The target is a metallo-beta-lactamase domain-containing protein from Cyanobacteriota.

Target sequence: MNDKIQDQSKDREGNPNHAKRLFSGTKTPGKGLTVSKEPRQVLESVYGFPPNRETLGGTAYLIVENDGNILVDCPPWTDHTKLFLKEQGGVDWFIFTHRQGISQQVRHIQEMFACQLVIQEQEAYLLPDLKVTTFREREEITPHCLLLWTPGFSPGSSCLHYQAWGGVLFTGRHILPNQHGQPLPLRTAKTFHWPRQITSVQSLLDQFTQDTLQFICPGANTGFLRGQGKIKEAYEALKKLDMDELRSVEPGL

Starting minibinder sequence: MEELEEELQEELEDLVSEFEGEGPEAIEVNFDFFLEGNPAQFEALVEYVAEELIEEAGGDRARIRRIRRLRRRILRRFRRYRRRYRRRLR

Predicted structure:
């Protein structure tokens, strides 16, 4: 299929020039963008940030733990976010689930908190001139947090498993909610390798159980969760997926 | 398509104008951009904005009904816009 090659975007105002804000034009964000949209508590130890324009509407998270605070993907880099992170005790680990979770602000975040950056090795070239820790298949961040390589959406797409609350999986764009809040892999024009993405979902089902995978915190489309911030009964929801039917899905427009 | 874009833009402006405090803005939105990437992204953002407005409304039933009406119209027009966009690709 060569739909991407035949994309007519060249005849429109270019994608980079028109992708500055999801609902806004070229105005500089300022005091007009609200600080009333604080990070939301998703679980007692987990906060979710509002959608970030710089990561194409992506959702970042903060895990607050005694072993150290873990920032998952790039949040909107506002004064409110800076204050919030300082109030939570800073950031010890800054991890990336996939390339679209990276914004231009990574250097500033590292400089402010002196956090250790962790990324799957195939995405690391996107963070030039920064000190990063890379991993191949798995990386233990803390005794309760494990990074797992789940390729498909991108070569280095990864999930973070947080061993608390019955198991919380931060899935980036590997697994997303549909409009009904149900988790599944979603094939898009940006998907690197759809068959591998499906295999990666199956691998997660093989590694976890209903007792170790209770929640999914997706890295985008969180508006479909309608204020819930997470997907409950995640293992059971993923187990219901028909992988053979998914393999035949065409990229969504 | 031009009429659908204008209608979408106006309704987005109406929706974001429902914020009493500071909120997001909807200025010269490029709807084709959302279709080239993740087609669910626009709808998810509209749902997010609507939920924030409903929370701000604090139980004001008339305001909540107005927000829900705007949300429904925006999503319906975007789906129509998406269908016409797909026909151009054929």
């Amino acid at each position: 299929m060569n739909d991407k090659i035949q994309d007519q975007s060249k005849d429109r105002e270019g994608n980079p020039n028109h992708a500055k804000r999801l609902f806004s034009g070229t105005k500089t964000p300022g005091k007009g963008l609200t600080v009333s949209k604080e990070p939301r508590q998703v679980l007692e130890s987990v906060y979710g940030f509002p959608p970030n324009r710089e990561t194409l509407g992506g959702t970042a998270y903060l895990i607050v733990e005694n072993d150290g605070n873990i920032l998952v993907d790039c949040p909107p880099w506002t004064d409110h976010t800076k204050l919030f992170l300082k109030e939570q005790g800073g950031v010890d680990w800054f991890i990336f689930t996939h390339r679209q979770g990276i914004s231009q602000q990574v250097r500033h975040i590292q400089e402010m908190f002196a956090c250790q950056l962790v990324i799957q090795e195939q995405e690391a070239y996107l963070l030039p001139d920064l000190k990063v820790t890379t991993f191949r298949e798995r990386e233990e961040i803390t005794p309760h947090c494990l990074l797992l390589w789940t390729p498909g959406f991108s070569p280095g797409s990864s999930c973070l498993h947080y061993q608390a609350w019955g198991g919380v999986l931060f899935t980036g764009r590997h697994i997303l909610p549909n409009q009904h809040g149900q988790p599944l892999p979603l094939r898009t024009a940006k998907t690197f390798h759809w068959p591998r993405q499906i295999t990666s979902v199956q691998s997660l089902l093989d590694q976890f159980t209903q007792d170790t995978l209770q929640f999914i915190c997706p890295g985008a489309n969180t508006g479909f969760l309608r204020g819930q911030g997470k997907i409950k009964e995640a293992y059971e929801a993923l187990k219901k997926l028909d992988m053979d039917e998914l393999r035949s899905v065409e990229p969504g427009l | 398509m031009e009429e659908l874009e204008e209608e979408l833009q106006e309704e987005l402006e109406d929706l974001v104008s429902e914020f009493e405090g500071e909120g997001p803005e909807a200025i010269e939105v490029n709807f084709d951009f959302f279709l080239e990437g993740n087609p669910a992204q626009f709808e998810a953002l509209v749902e997010y904005v609507a939920e924030e407005l409903i929370e701000e409304a604090g139980g004001d039933r008339a305001r909540i009904r107005r927000i829900r009406r705007l949300r429904r119209r925006i999503l319906r027009r975007f789906r129509r816009y998406r269908r016409r966009y797909r026909r151009r690709l054929r």

All structures and outcomes described here are computational predictions, untested by experiment.

Step 1 changes D to Y at position 32, in the binder's second helix, where the aspartate makes no consistent contact with the target. Predicted affinity falls sharply, and the starting sequence remains the working design. The variant cannot be placed reliably on the target, so contacts do not explain the loss.

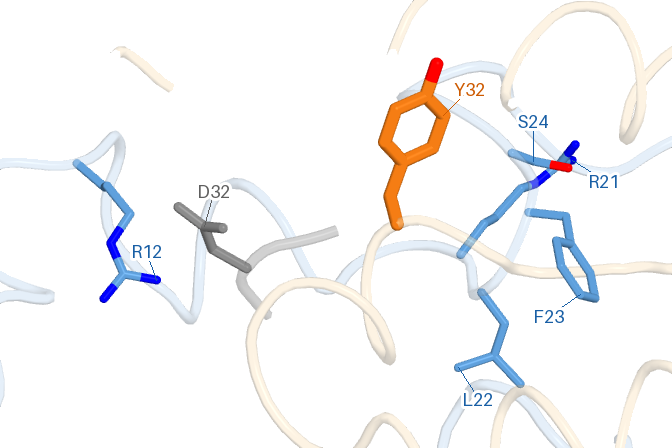
D to Y at position 32, overlaid on the earlier pose, with the old side chain gray, the new one orange and target R12, R21, L22, F23 and S24 blue. Each close-up shows one of several predicted models, with close polar atoms joined by dashes; the text goes by what most predictions agree on, which may be fewer bonds.

Step 2 makes two edits in the third helix: Q to A at position 41 and E to Y at position 51. The glutamine hydrogen-bonds to the backbone of target L56, and the glutamate rests against target R226. The pair is predicted to stabilize the complex and enters the working design. The alanine only grazes target L56 and N221, while the tyrosine lies against target R226 and G227. The binder shifts, and its L12, V29 and L45 leave target F23. The ring's broader packing may outweigh the lost hydrogen bond, although neither edit is tested alone.

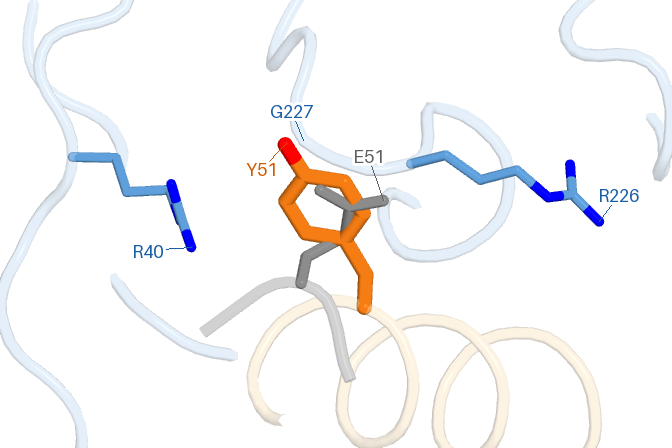
E to Y at position 51, with target R40, R226 and G227.

Step 3 changes Y to S at position 48, where the third-helix tyrosine sits against target V35, P50, P51 and G223. The edit is expected to hurt greatly and is dropped. No dependable pose emerges, probably because a small polar serine cannot cover this largely nonpolar patch.

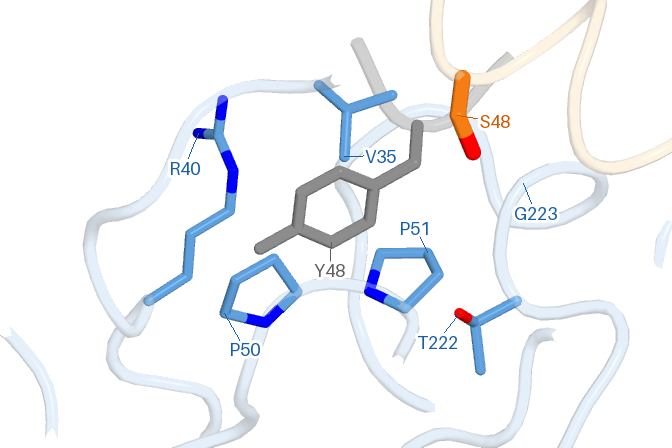
Y to S at position 48, with target V35, P50, P51 and G223.

Step 4 combines A to K at position 40 with E to D at position 52, both in the third helix. The alanine lightly touches target N221 and F224, and the glutamate forms a salt bridge with target R40. Predicted affinity falls steeply, and neither edit is kept. The variant's placement is uncertain. Lysine may be too bulky, or aspartate too short to reach the arginine.

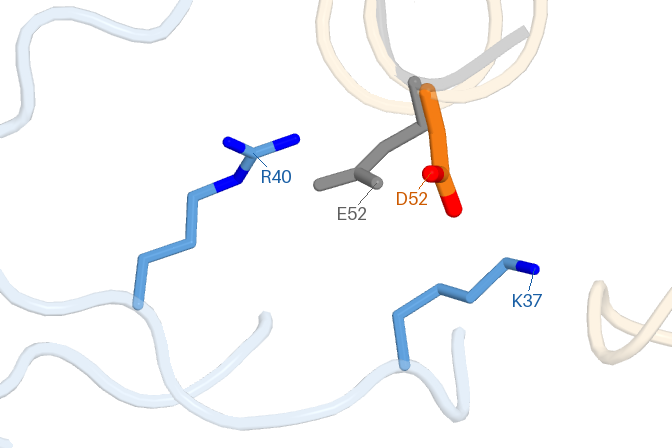
E to D at position 52, overlaid on the earlier pose, with target K37 and R40.

Step 5 changes E to P at position 6 and R to Y at position 71. The first-helix glutamate has no regular target partner, while the fourth-helix arginine lies near the like charge of target R226. The pair is expected to hurt and is set aside. Neither new residue holds a target contact, though a shift brings binder E47 against target R226. Proline may disrupt its helix enough to outweigh any relief of repulsion.

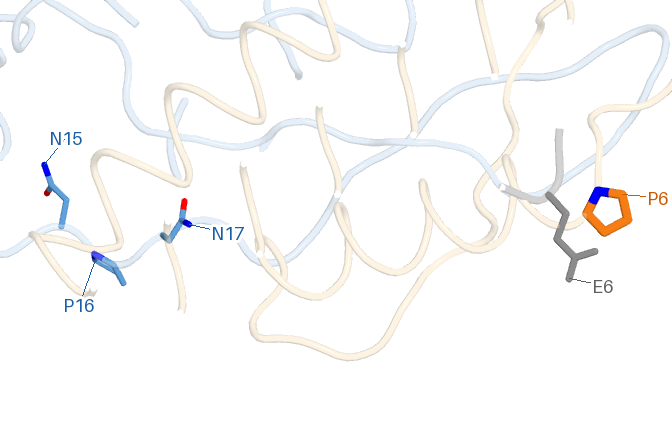
E to P at position 6, with target N15, P16 and N17.

Step 6 changes P to V at position 24, in the binder's strand, where proline just brushes target T34. Predicted affinity rises, and valine joins the working design. It nestles against target V35 and K37, and in the adjusted pose binder G23 and I27 form backbone hydrogen bonds with target S36 and G32, respectively. Binder V29 also meets target G32. Valine favors an extended backbone, which probably helps the two segments pair.

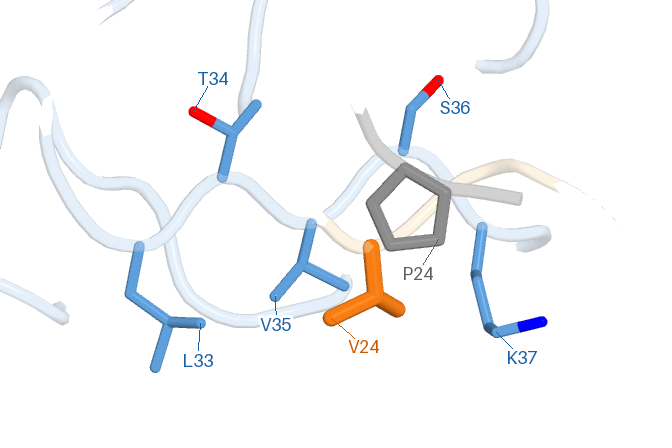
P to V at position 24, with target L33 through K37.

Step 7 changes E to L at position 25 and E to W at position 43. The former, in the strand, shares a backbone hydrogen bond with target T34; the latter, in the third helix, contacts target F224. The edits are predicted to destabilize the complex and are discarded. Leucine meets target V35 and tryptophan spans target Q179 and F224, but the binder moves, losing its hydrogen bond to target S36 and packing against target K37. Disturbed strand pairing may cost more than the new contacts supply.

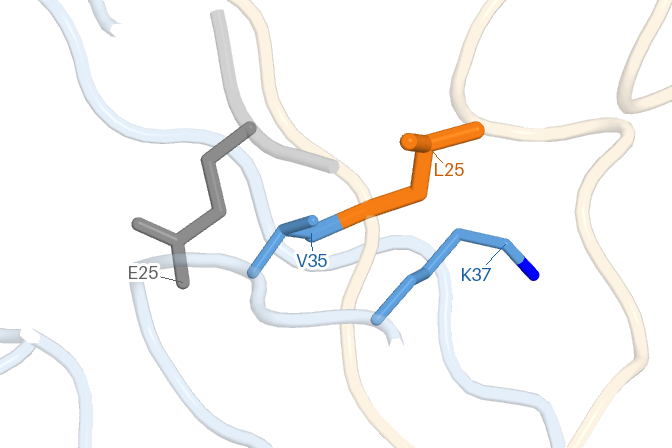
E to L at position 25, with the old binder overlaid on the new pose beside target V35 and K37.

Step 8 edits two loop residues, N to D at position 30 and N to Q at position 38. The first has no lasting target contact, and the second skims target L176, T188 and N221. The pair is expected to help and is carried forward. As the pose adjusts, glutamine settles against target L56 and F153 and hydrogen-bonds to target Q100, while binder F34 also reaches target L56. Glutamine's extra length plausibly matters, but the aspartate, still without a steady partner, could contribute indirectly.

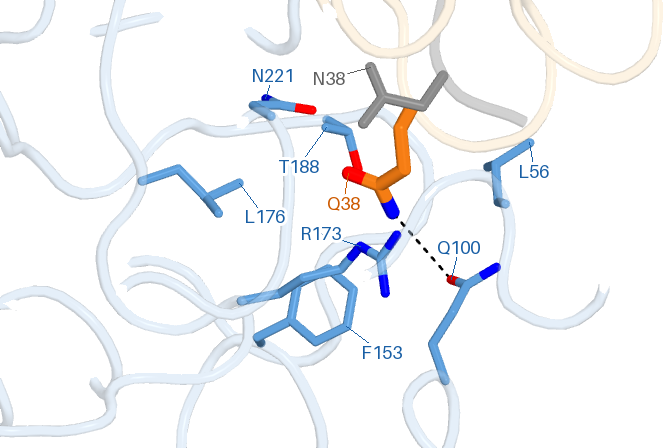
N to Q at position 38, with target L56, Q100, F153, L176, T188 and N221.

Step 9 changes A to S at position 26 and E to Q at position 47. The strand alanine grazes target G32 and L33; the third-helix glutamate lies on target G223 and F224 and forms a salt bridge with target R226. Predicted affinity falls markedly, leaving the working design unchanged. Glutamine keeps the packing but not the salt bridge, serine only brushes target L33, and the shifted binder loses its hydrogen bond to target G32. The missing charge is one likely cause.

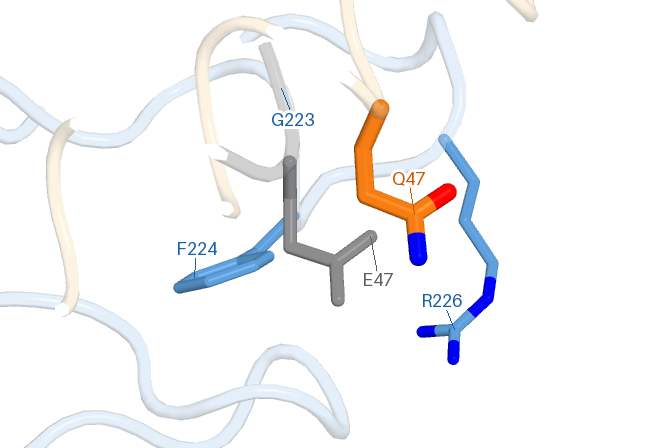
E to Q at position 47, with target G223, F224 and R226.

Step 10 changes F to G at position 19 and E to Q at position 36. The loop phenylalanine leans on target K37, and the second-helix glutamate scarcely reaches target K190. The combination is expected to hurt and is not retained. Neither replacement maintains a target contact, and binder V24 and F34 lose their packing. Glycine may loosen the loop leading into the strand.

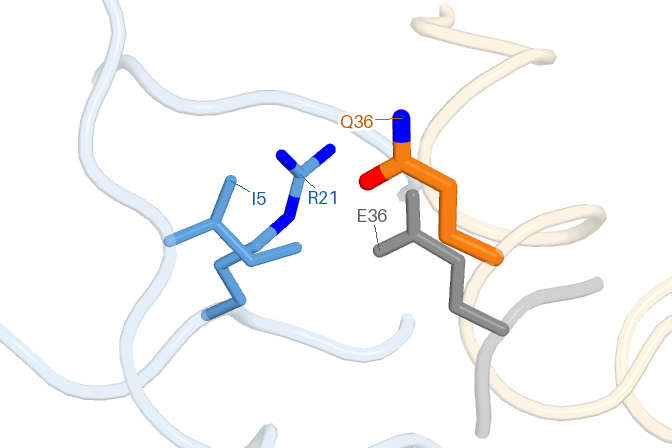
E to Q at position 36, with target I5 and R21.

Step 11 changes P to E at position 39 and A to I at position 44. The loop proline rests on target L253, and the third-helix alanine on target N221 and F224. The pair is predicted to destabilize the complex severely and is dropped. No reliable arrangement is found. Isoleucine may crowd a close-fitting surface, or the loop may need proline's rigidity.

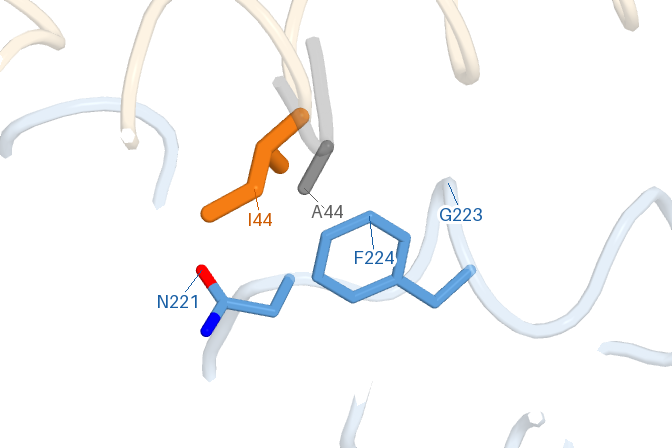
A to I at position 44, overlaid on the earlier pose, with target N221, G223 and F224.

Step 12 changes P to R at position 39 and R to K at position 86. Both old residues touch target L253, the fourth-helix arginine only marginally. Predicted affinity falls sharply, and both edits are discarded. Lysine now lies against target L253 while the new arginine hardly reaches it, and the repositioned binder loses contacts with target S36 and K37. Both replacements of binder P39 suggest that proline shapes this loop, though neither is isolated.

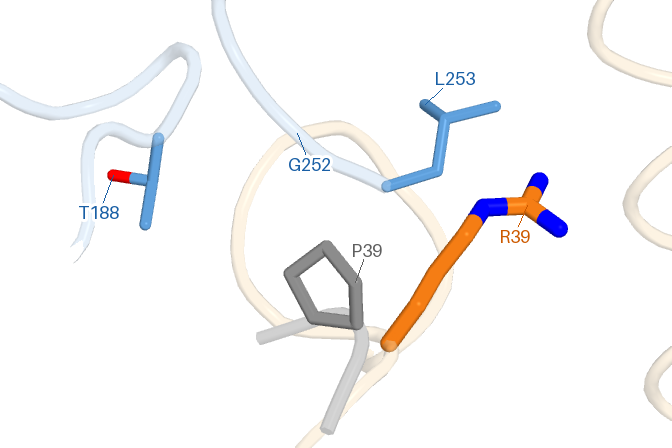
P to R at position 39, with target T188, G252 and L253.

Step 13 changes A to V at position 41 and E to F at position 47. The alanine skims target L56 and N221; the glutamate contacts target G223 and F224 and pairs with the charge of target R226. The edits are expected to hurt substantially and are not kept. Valine adds only glancing contacts, with target G57 and R173, while phenylalanine touches the glutamate's partners without a salt bridge. As in step 9, the lost charge may matter, as may valine's bulk here.

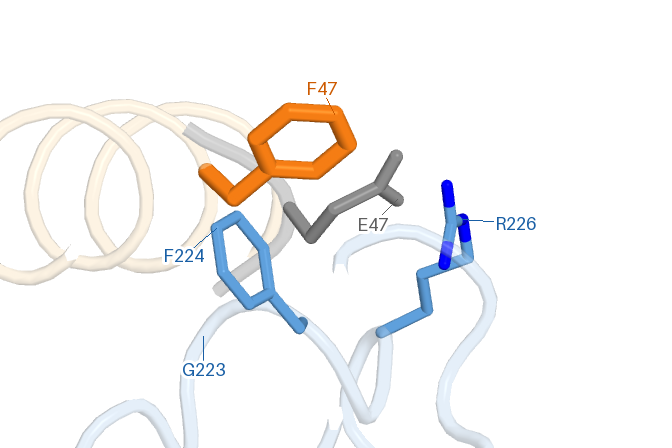
E to F at position 47, with target G223, F224 and R226.

Step 14 changes A to I at position 40, where alanine lightly touches target N221 and F224. Predicted affinity falls steeply, so alanine stays. Isoleucine presses against target Q179 and F224, but the binder shifts and loses contacts along target V35 to K37. Bulk here probably displaces the binder, consistent with the lysine in step 4.

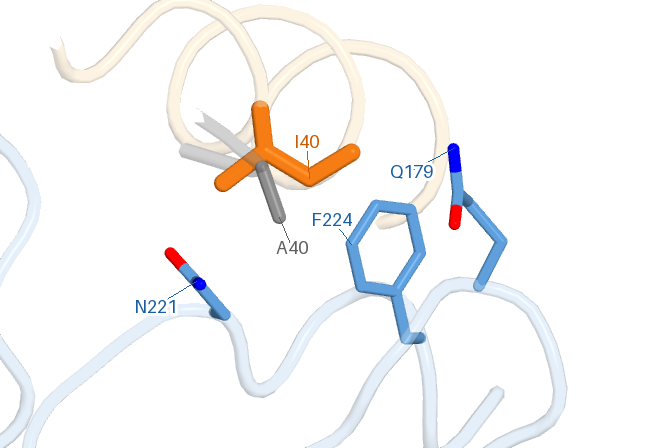
A to I at position 40, with target Q179, N221 and F224.

The best design overall is the working design from step 8, which carries the edits of steps 2, 6 and 8 and has much higher predicted affinity than the start.

Final sequence: MEELEEELQEELEDLVSEFEGEGVEAIEVDFDFFLEGQPAAFEALVEYVAYELIEEAGGDRARIRRIRRLRRRILRRFRRYRRRYRRRLR

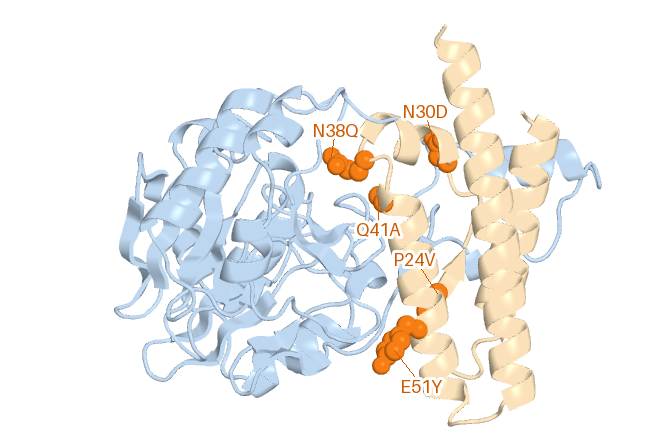
The final complex, with the target pale blue, the binder pale orange and side chains that differ from the start as orange spheres.

The predictions favor a binder that pairs its backbone with target G32 to S36, supported by a strand-forming valine at position 24 and probably an aromatic residue at 19. Along the third helix, they favor aromatic Y48 over target P50 and P51, Y51 against target R226 and G227, acidic residues at 47 and 52 facing target R226 and R40, and small side chains at 40, 41 and 44. In the preceding loop, polar Q38 reaches target Q100 and P39 rests on target L253. Of these preferences, only those at binder positions 24, 40 and 48 rest on single edits.

The predictions disfavor shrinking binder Y48, enlarging A40 or putting tyrosine at 32 and, less certainly, neutralizing E47, replacing P39 or placing proline in the first helix. Added local packing is not expected to help when it pulls the binder's strand out of its pairing with the target.